# Designing a minibinder for a Spongiibacter oxidoreductase

The target is an SDR family NAD(P)-dependent oxidoreductase from Spongiibacter.

Target sequence: MEGAVKPTWAISKSEIERVMAVNFYGVVNGTRLFLPQLFANGEGAVINVSSVFGLIGTPSNSDYCASKFAVRGYTEALMVELQDSPVDAYLVHPGGIATNIVKKREGQAFNRKFLTTAPEDIVEVVIRAVLGKRPRIVFGNQAFSIRLASGLLPLKLRNWILWRKMRDVLDGAHYPS

Starting binder: MKFQVLVNYSDNGKRKSVAGKSDDPEEAIRRLLLKVFVDSDFDDSIIVYIGDDDTETYAKAKELAKLINR

Predicted starting complex, target first:
């Protein structure tokens, strides 16, 4: 579920609660419902989908980022708990979601050319990771750069870069200037 | 290995689930994940149930998917 796409001060509590209910508690409910059956079978996997916005916070996405960081935190804890079990957990951070937001505003031709990850490519990467027992999946052109920046760049520099990359595609009516 | 996939995702604020099984677990994952990534905008939760294929487990997975989507 997409977020409200507004500055934090313009996002209502009910909008945040809805994004959390779908994106985070949807994962929690599914995991809780099926994990006991996977244990009873003595095999299985849970594949939870976060986002590159589960790696960094971006402007106008505080509700969405919160939900995707929560999925990451939940799934990473589960991975540790499952270490000696026959059940595996996998965490996917797909890229291109921020560029889909940009696509809705302007630059649709650019976004279509550079942000269209073929669904087959995403599926293949996920399958290869599951077969190879690699628990973290980061995919998409900007996804790798975002992963590196989240781990290596000082927070002030990362925030400055994010603002420069995203400012021109944000709704100026919502941001004071 | 028999493979059962349950995928739970959001489409315009409605929770949806799709389930499938196959004698070829790689093909089952590919088909169901492709459906999710084609039908969604890549911002949803995917829960994959992988286990032995039996009729009770598959029917249970489909029934639980309905309850999530109520």
């Amino acid at each position: 579920m997409e977020g409200a796409v507004k500055p934090t001060w313009a996002i209502s509590k009910s909008e945040i609660e809805r994004v959390m209910a779908v994106n985070f508690y949807g994962v929690v409910n599914g995991t809780r419902l099926f994990l006991p059956q996977l244990f009873a079978n003595g095999e299985g996997a849970v594949i939870n989908v976060s986002s590159v916005f589960g790696l960094i916070g971006t402007p106008s996405n505080s509700d969405y980022c919160a939900s995707k960081f929560a999925v990451r935190g939940y799934t990473e804890a589960l991975m540790v708990e499952l270490q000696d079990s026959p059940v595996d957990a996998y965490l996917v951070h797909p890229g291109g979601i921020a560029t889909n937001i940009v696509k809705k505003r302007e630059g649709q031709a650019f976004n279509r050319k550079f942000l269209t990850t073929a669904p087959e490519d995403i599926v293949e990467v996920v399958i290869r990771a599951v077969l190879g027992k690699r628990p973290r999946i980061v995919f998409g052109n900007q996804a790798f750069s975002i992963r590196l920046a989240s781990g290596l760049l000082p927070l002030k520099l990362r925030n400055w870069i994010l603002w420069r990359k995203m400012r021109d595609v944000l709704d100026g009516a919502h941001y004071p200037s | 290995m028999k493979f059962q996939v349950l995928v739970n995702y959001s489409d315009n604020g409605k929770r949806k689930s799709v389930a499938g099984k196959s004698d070829d677990p790689e093909e089952a994952i590919r088909r169901l994940l492709l459906k999710v990534f084609v039908d969604s905008d890549f911002d949803d939760s995917i829960i994959v149930y992988i286990g032995d294929d039996d009729t009770e487990t598959y029917a249970k997975a489909k029934e639980l998917a309905k309850l999530i989507n109520r």

All structures here are computed, and the effect of each sequence change is inferred from those predictions rather than measured.

## 1. D54T

Between the D54T variant and the template (the best binder so far, here the starting one), neither is predicted to bind better. This loop position makes no lasting target contact as aspartate or threonine, which probably explains the indifference. The template stays.

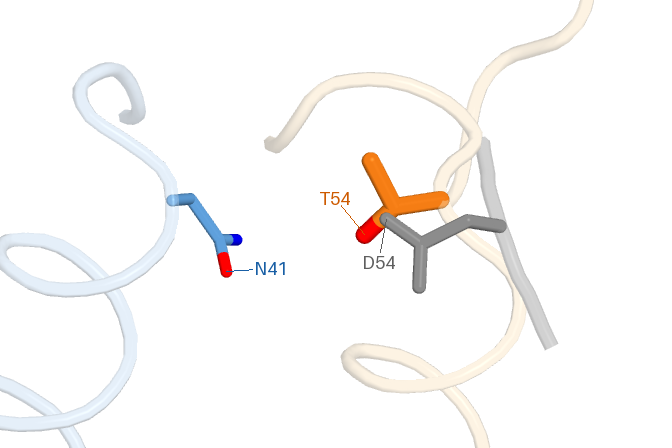
D54T near target Asn41, with the old side chain gray, the new one orange and target residues blue. The close-ups each come from a single predicted structure, whose polar contacts are dashed; the discussion ignores those that don't recur across predictions.

## 2. I29Y, D43E, S45N

The binder bearing I29Y, D43E and S45N is predicted to engage the target less tightly than the template does. In the template, Ile29 touches target Ile127, Asp43 hydrogen-bonds to target Met1 and Lys68, and Ser45 meets target Val27. The variant cannot be placed reliably, so its contacts explain nothing, and it is dropped.

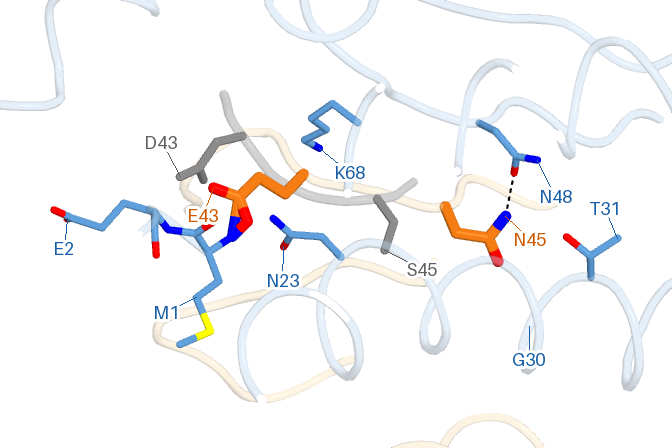
D43E and S45N with target Met1, Asn23, Thr31, Asn48 and Lys68.

## 3. D41N, F42T, A61G

D41N, F42T and A61G leave predicted binding about unchanged. In the binder's loop, Asn41 gains contact with target Ile101, while Thr42 gives up the phenylalanine's contact with target Ile122. Position 61 only grazes target Phe34 either way. Gain and loss may cancel, and the template stays.

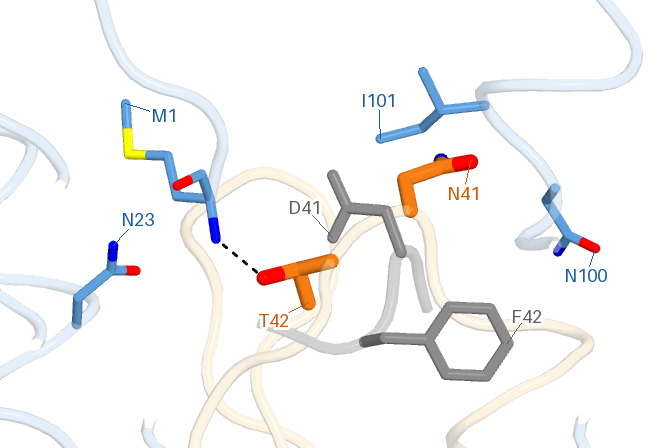
D41N and F42T with target Met1, Asn23, Asn100 and Ile101.

## 4. G51A, D52E, A61M

With G51A, D52E and A61M introduced, predicted affinity rises. On the binder's second helix, Met61 reaches target Phe34 and Gln37, whereas alanine only brushed Phe34. Glu52 keeps the backbone hydrogen bond to target Glu43 without the aspartate's close approach of like charges, and Ala51 adds little contact. Better packing and less repulsion could both contribute. This design becomes the template.

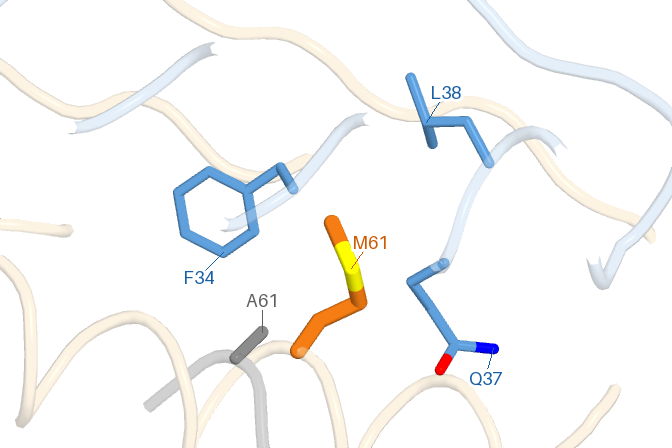
A61M with target Phe34, Gln37 and Leu38.

## 5. E52P

Under E52P, predicted affinity goes up sharply. This binder loop residue trades its backbone hydrogen bond to target Glu43 for packing against target Asn41 and Glu43. Proline removes a negative charge beside an acidic residue and restricts the loop, either of which may help. The binder also shifts, gaining backbone hydrogen bonds from its Phe37 and Ser40 to target Asn100. E52P is carried forward.

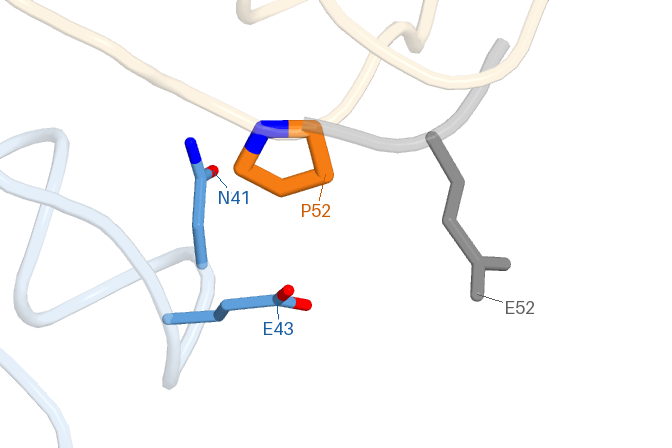
E52P with target Asn41 and Glu43.

## 6. D39A

Of the D39A variant and the template, the template is predicted to be by far the better binder. Neither side chain at this first-helix position holds a target contact, so direct contacts do not explain the result. The effect may be indirect, since binder Arg15 loses its hydrogen bond to target Val22. Asp39 stays.

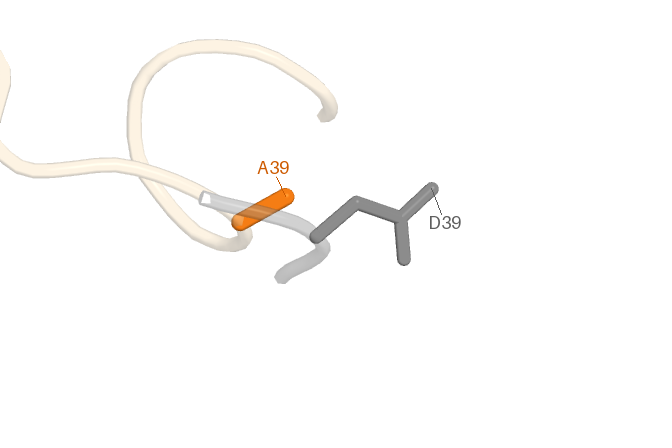
D39A, with no target residue close enough to be drawn.

## 7. V38I, D44G, S45N

The binder bearing V38I, D44G and S45N is expected to engage the target more tightly than the template does. The binder shifts, and its Gly44 exchanges the aspartate's bonds to target Tyr64 and Lys68 for a backbone pairing with target Val49. On the binder's third strand, Ser45 touched target Asn23; Asn45 instead hydrogen-bonds to target Thr31, Asn48 and the Val27 backbone. Position 38 still only skims target Asn100.

Glycine's flexibility may let the strand settle where the asparagine amide finds partners. No replacement is isolated, however, and S45N also appeared in the weaker design 2. This design becomes the template.

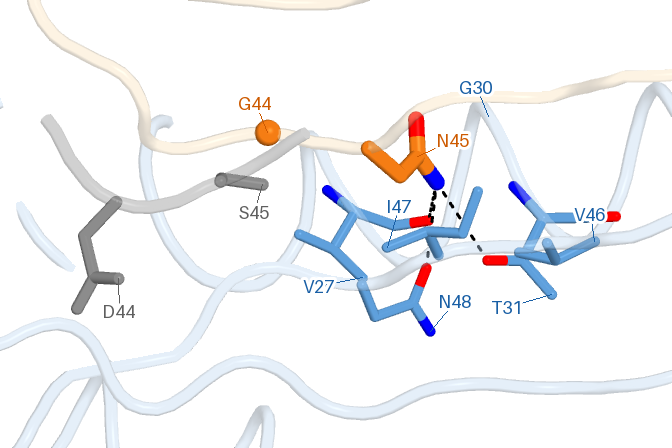
S45N and D44G with target Val27, Thr31, Ile47 and Asn48.

## 8. S40E, D43E, A51I

S40E, D43E and A51I greatly weaken predicted binding. In the binder's loop, Glu40 loses the serine's light touch on target Thr99 and Ile101, while Glu43 keeps the hydrogen bond to target Met1. Position 51 stays out of contact. These small local differences do not single out a cause, and the template stays.

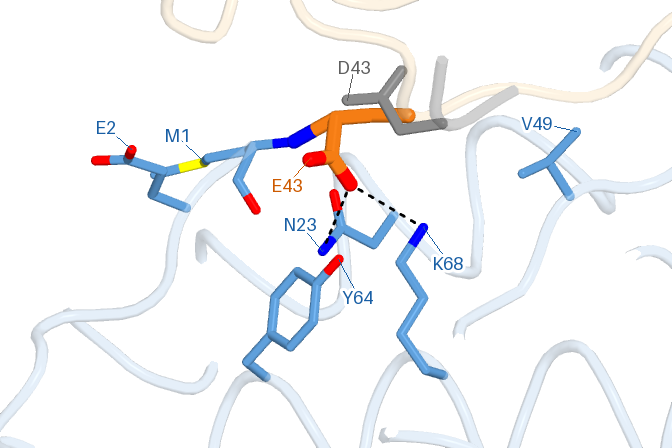
D43E with target Met1, Glu2, Tyr64 and Lys68.

## 9. A51I

With A51I introduced alone, predicted affinity falls steeply. The larger side chain on the binder's third strand just reaches target Asn41, while distant hydrogen bonds from binder Asn8 and Arg15 disappear. Glycine and alanine have both been accommodated here, so the branched bulk may disturb the binder's seating. Ala51 stays.

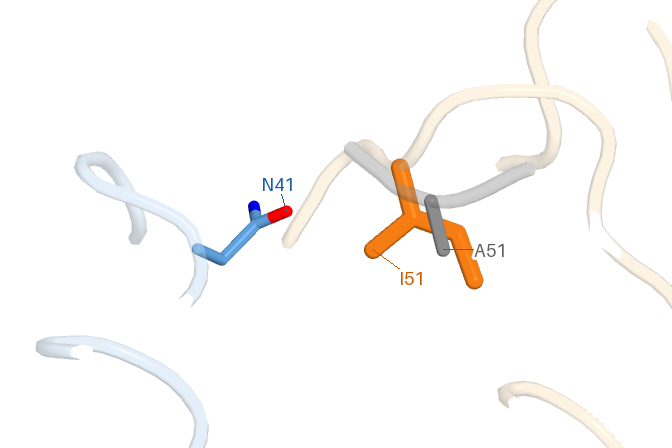
A51I with target Asn41.

## 10. I47T

Under I47T, predicted affinity goes far down. Binder Ile47 extends from the third strand against target Gly30, Phe34 and Leu38. Smaller, polar threonine loses those contacts and only brushes nearby residues as the binder shifts. This greasy helical surface seems to need a substantial nonpolar partner, and Ile47 stays.

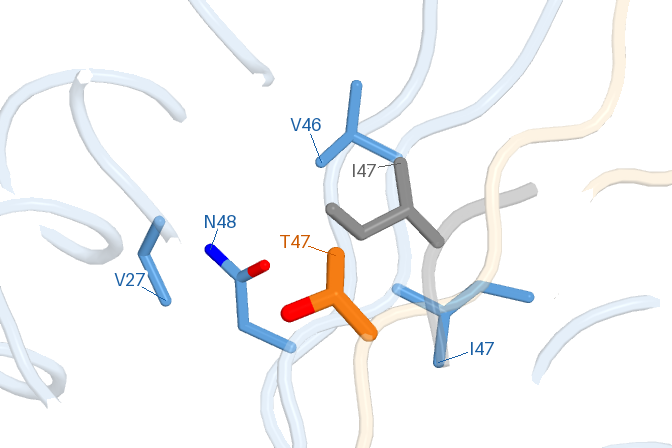
I47T with target Val27, Val46, Ile47 and Asn48.

## 11. S40E

Between the S40E variant and the template, the template is the far better predicted binder. Glutamate loses the serine's slight contact with target Thr99 and Ile101, and binder Phe37 also leaves Thr99. A long, charged side chain may unsettle this binder loop. Like A51I, this replacement could alone account for design 8. Ser40 stays.

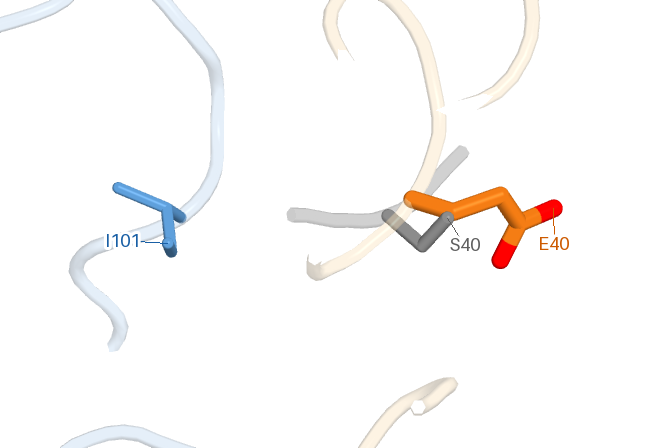
S40E with target Ile101.

## 12. N8L, I29V, L33V

The binder bearing N8L, I29V and L33V is predicted to engage the target much less tightly than the template does. On the binder's first strand, Leu8 reaches target Phe34 but lacks the amide that bonded to the target's Gly26 backbone. On its first helix, Val29 scarcely reaches target Ile127, while Val33 still meets target Val123. The lost bond and thinner packing may both matter. The template stays.

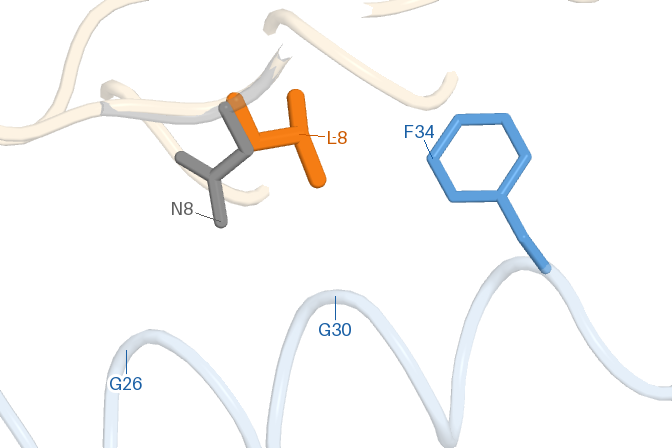
N8L with target Gly26, Gly30 and Phe34.

## 13. F42Y, I46A, I68F

F42Y, I46A and I68F markedly weaken predicted binding. Binder Tyr42 keeps contact with target Ile97 but swaps Val49 for Thr99. Binder Ala46 loses the isoleucine's packing and backbone pairing with target Ile47; alanine favors strands less. On the binder's second helix, Phe68 keeps target Asn29 and Gly30 but loses Leu33 and Phe34. Each could contribute, and none is kept.

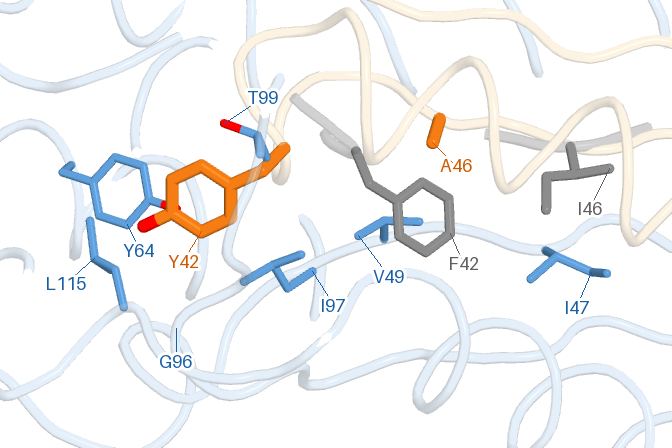
F42Y and I46A with target Ile47, Val49, Ile97 and Thr99.

## 14. R15Y

With R15Y introduced, computed affinity falls sharply. On the binder's second strand, tyrosine matches arginine's contacts with target Val22 and Gly26, including the hydrogen bond to the Val22 backbone. Local contacts thus leave the drop unexplained, though others vanish elsewhere, including binder Asn8's bond to target Gly26. Arg15 stays.

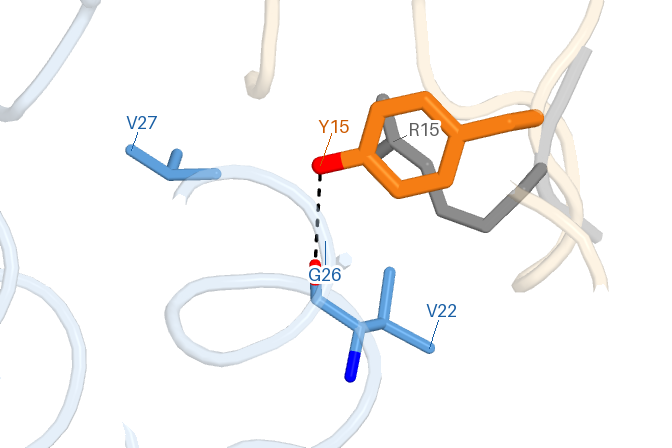
R15Y with target Val22, Gly26 and Val27.

## 15. D41G, I46A, I68F

Under D41G, I46A and I68F, predicted affinity goes down steeply. Binder position 41 remains marginal near target Thr99. Binder Ala46 again loses its pairing with target Ile47, and Phe68 touches target Gly30 and Leu33 but not Asn29 or Phe34. The echo of design 13 casts suspicion on the shared replacements without separating them. The template stays.

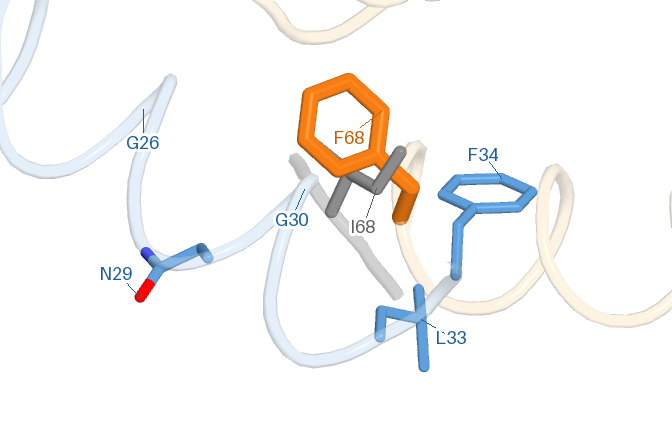
I68F with target Asn29, Gly30, Leu33 and Phe34.

## 16. I38P, S40D, I50Y

Of the variant with I38P, S40D and I50Y and the template, the template is expected to bind far better. Binder positions 38 and 40 lose their faint contacts with target residues Thr99 to Ile101. Binder Tyr50 keeps the backbone hydrogen bond to target Asn41 but loses the one to Glu43. Proline may also distort the first helix, and Asp40 recalls the costly charge of S40E. The template stays.

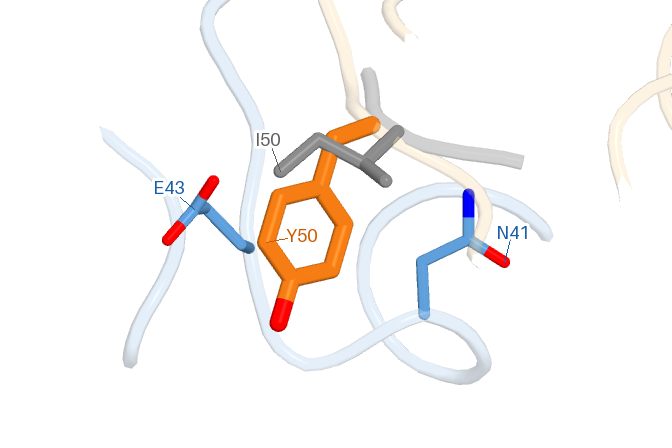
I50Y with target Asn41 and Glu43.

## 17. R15S, S40T, N45F

The binder bearing R15S, S40T and N45F is predicted to engage the target far less tightly than the template does. Binder Ser15 no longer reaches target Val22 or Gly26, and Thr40 loses the serine's light contacts. Binder Phe45 lies against target Gly30 and Phe34, but its ring cannot reproduce the asparagine's hydrogen bonds. The new packing apparently fails to offset these losses, and the template stays.

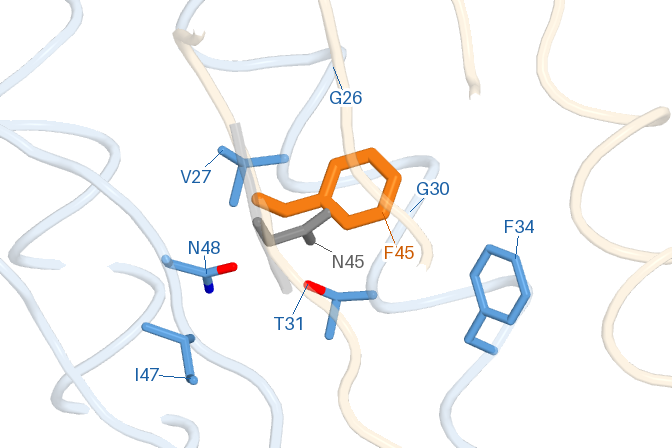
N45F with target Val27, Gly30, Thr31, Phe34 and Asn48.

## 18. F42V, I46T, L67V

F42V, I46T and L67V strongly weaken predicted binding. All three shrink a nonpolar binder side chain. Val42 loses target Ile97 and only grazes Val49, Thr46 loses the pairing with target Ile47, and Val67 no longer reaches target Leu33. The binder shifts, plausibly from the combined loss of packing, and the template stays.

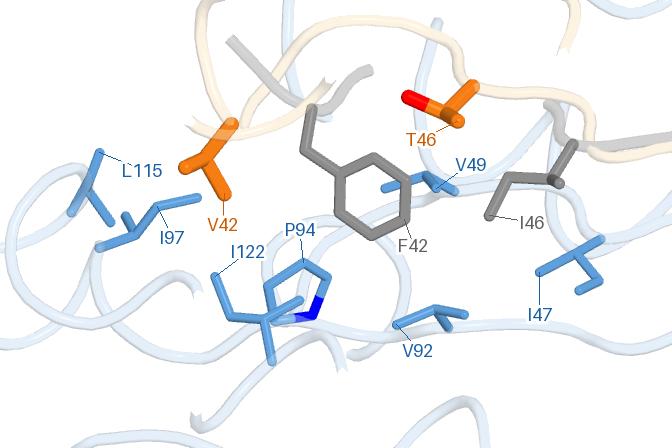
F42V and I46T with target Ile47, Val49, Pro94 and Ile97.

## What this target wants from a binder

The best binder is design 7, which carries V38I, D44G, S45N, G51A, D52P and A61M. Its interface is confidently modelled, and it is predicted to bind far better than the starting sequence.

Final binder: MKFQVLVNYSDNGKRKSVAGKSDDPEEAIRRLLLKVFIDSDFDGNIIVYIAPDDTETYAKMKELAKLINR

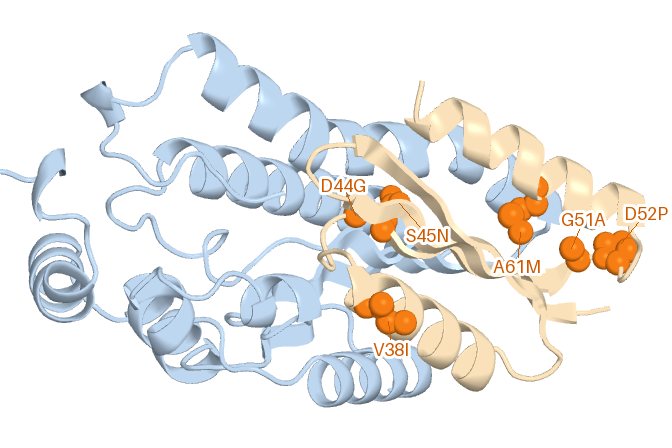
The final complex, with the target pale blue, the binder pale orange and side chains that differ from the start as orange spheres.

The predictions favor a binder that pairs with the target's strand, using the backbone of binder Gly44, Ile46 and Val48 against target Val49, Ile47 and Ala45. Nonpolar side chains flank this pairing. Binder Ile47, Tyr49, Met61, Leu64 and Ile68 gather around target Phe34, while binder Ile29, Leu33 and Phe37 cover the target helix bearing Val123 and Ile127. Binder Phe42 meets target Val49 and Ile97.

The favored polar groups have specific partners: binder Asn45 with target Val27, Thr31 and Asn48, binder Asn8 and Arg15 with the target's helical backbone, and binder Arg30 with target Glu124. Beside target Glu43, the predictions prefer proline to an acid at binder position 52.

Single replacements argue against threonine at binder position 47, isoleucine at 51, glutamate at 40, alanine at 39 and tyrosine at 15. Shrinking Ile46 or enlarging Ile68 also looks unfavorable, though only in combinations. The predictions favor keeping Asp39, Ser40 and Ala51 even though these binder residues make little or no contact with the target.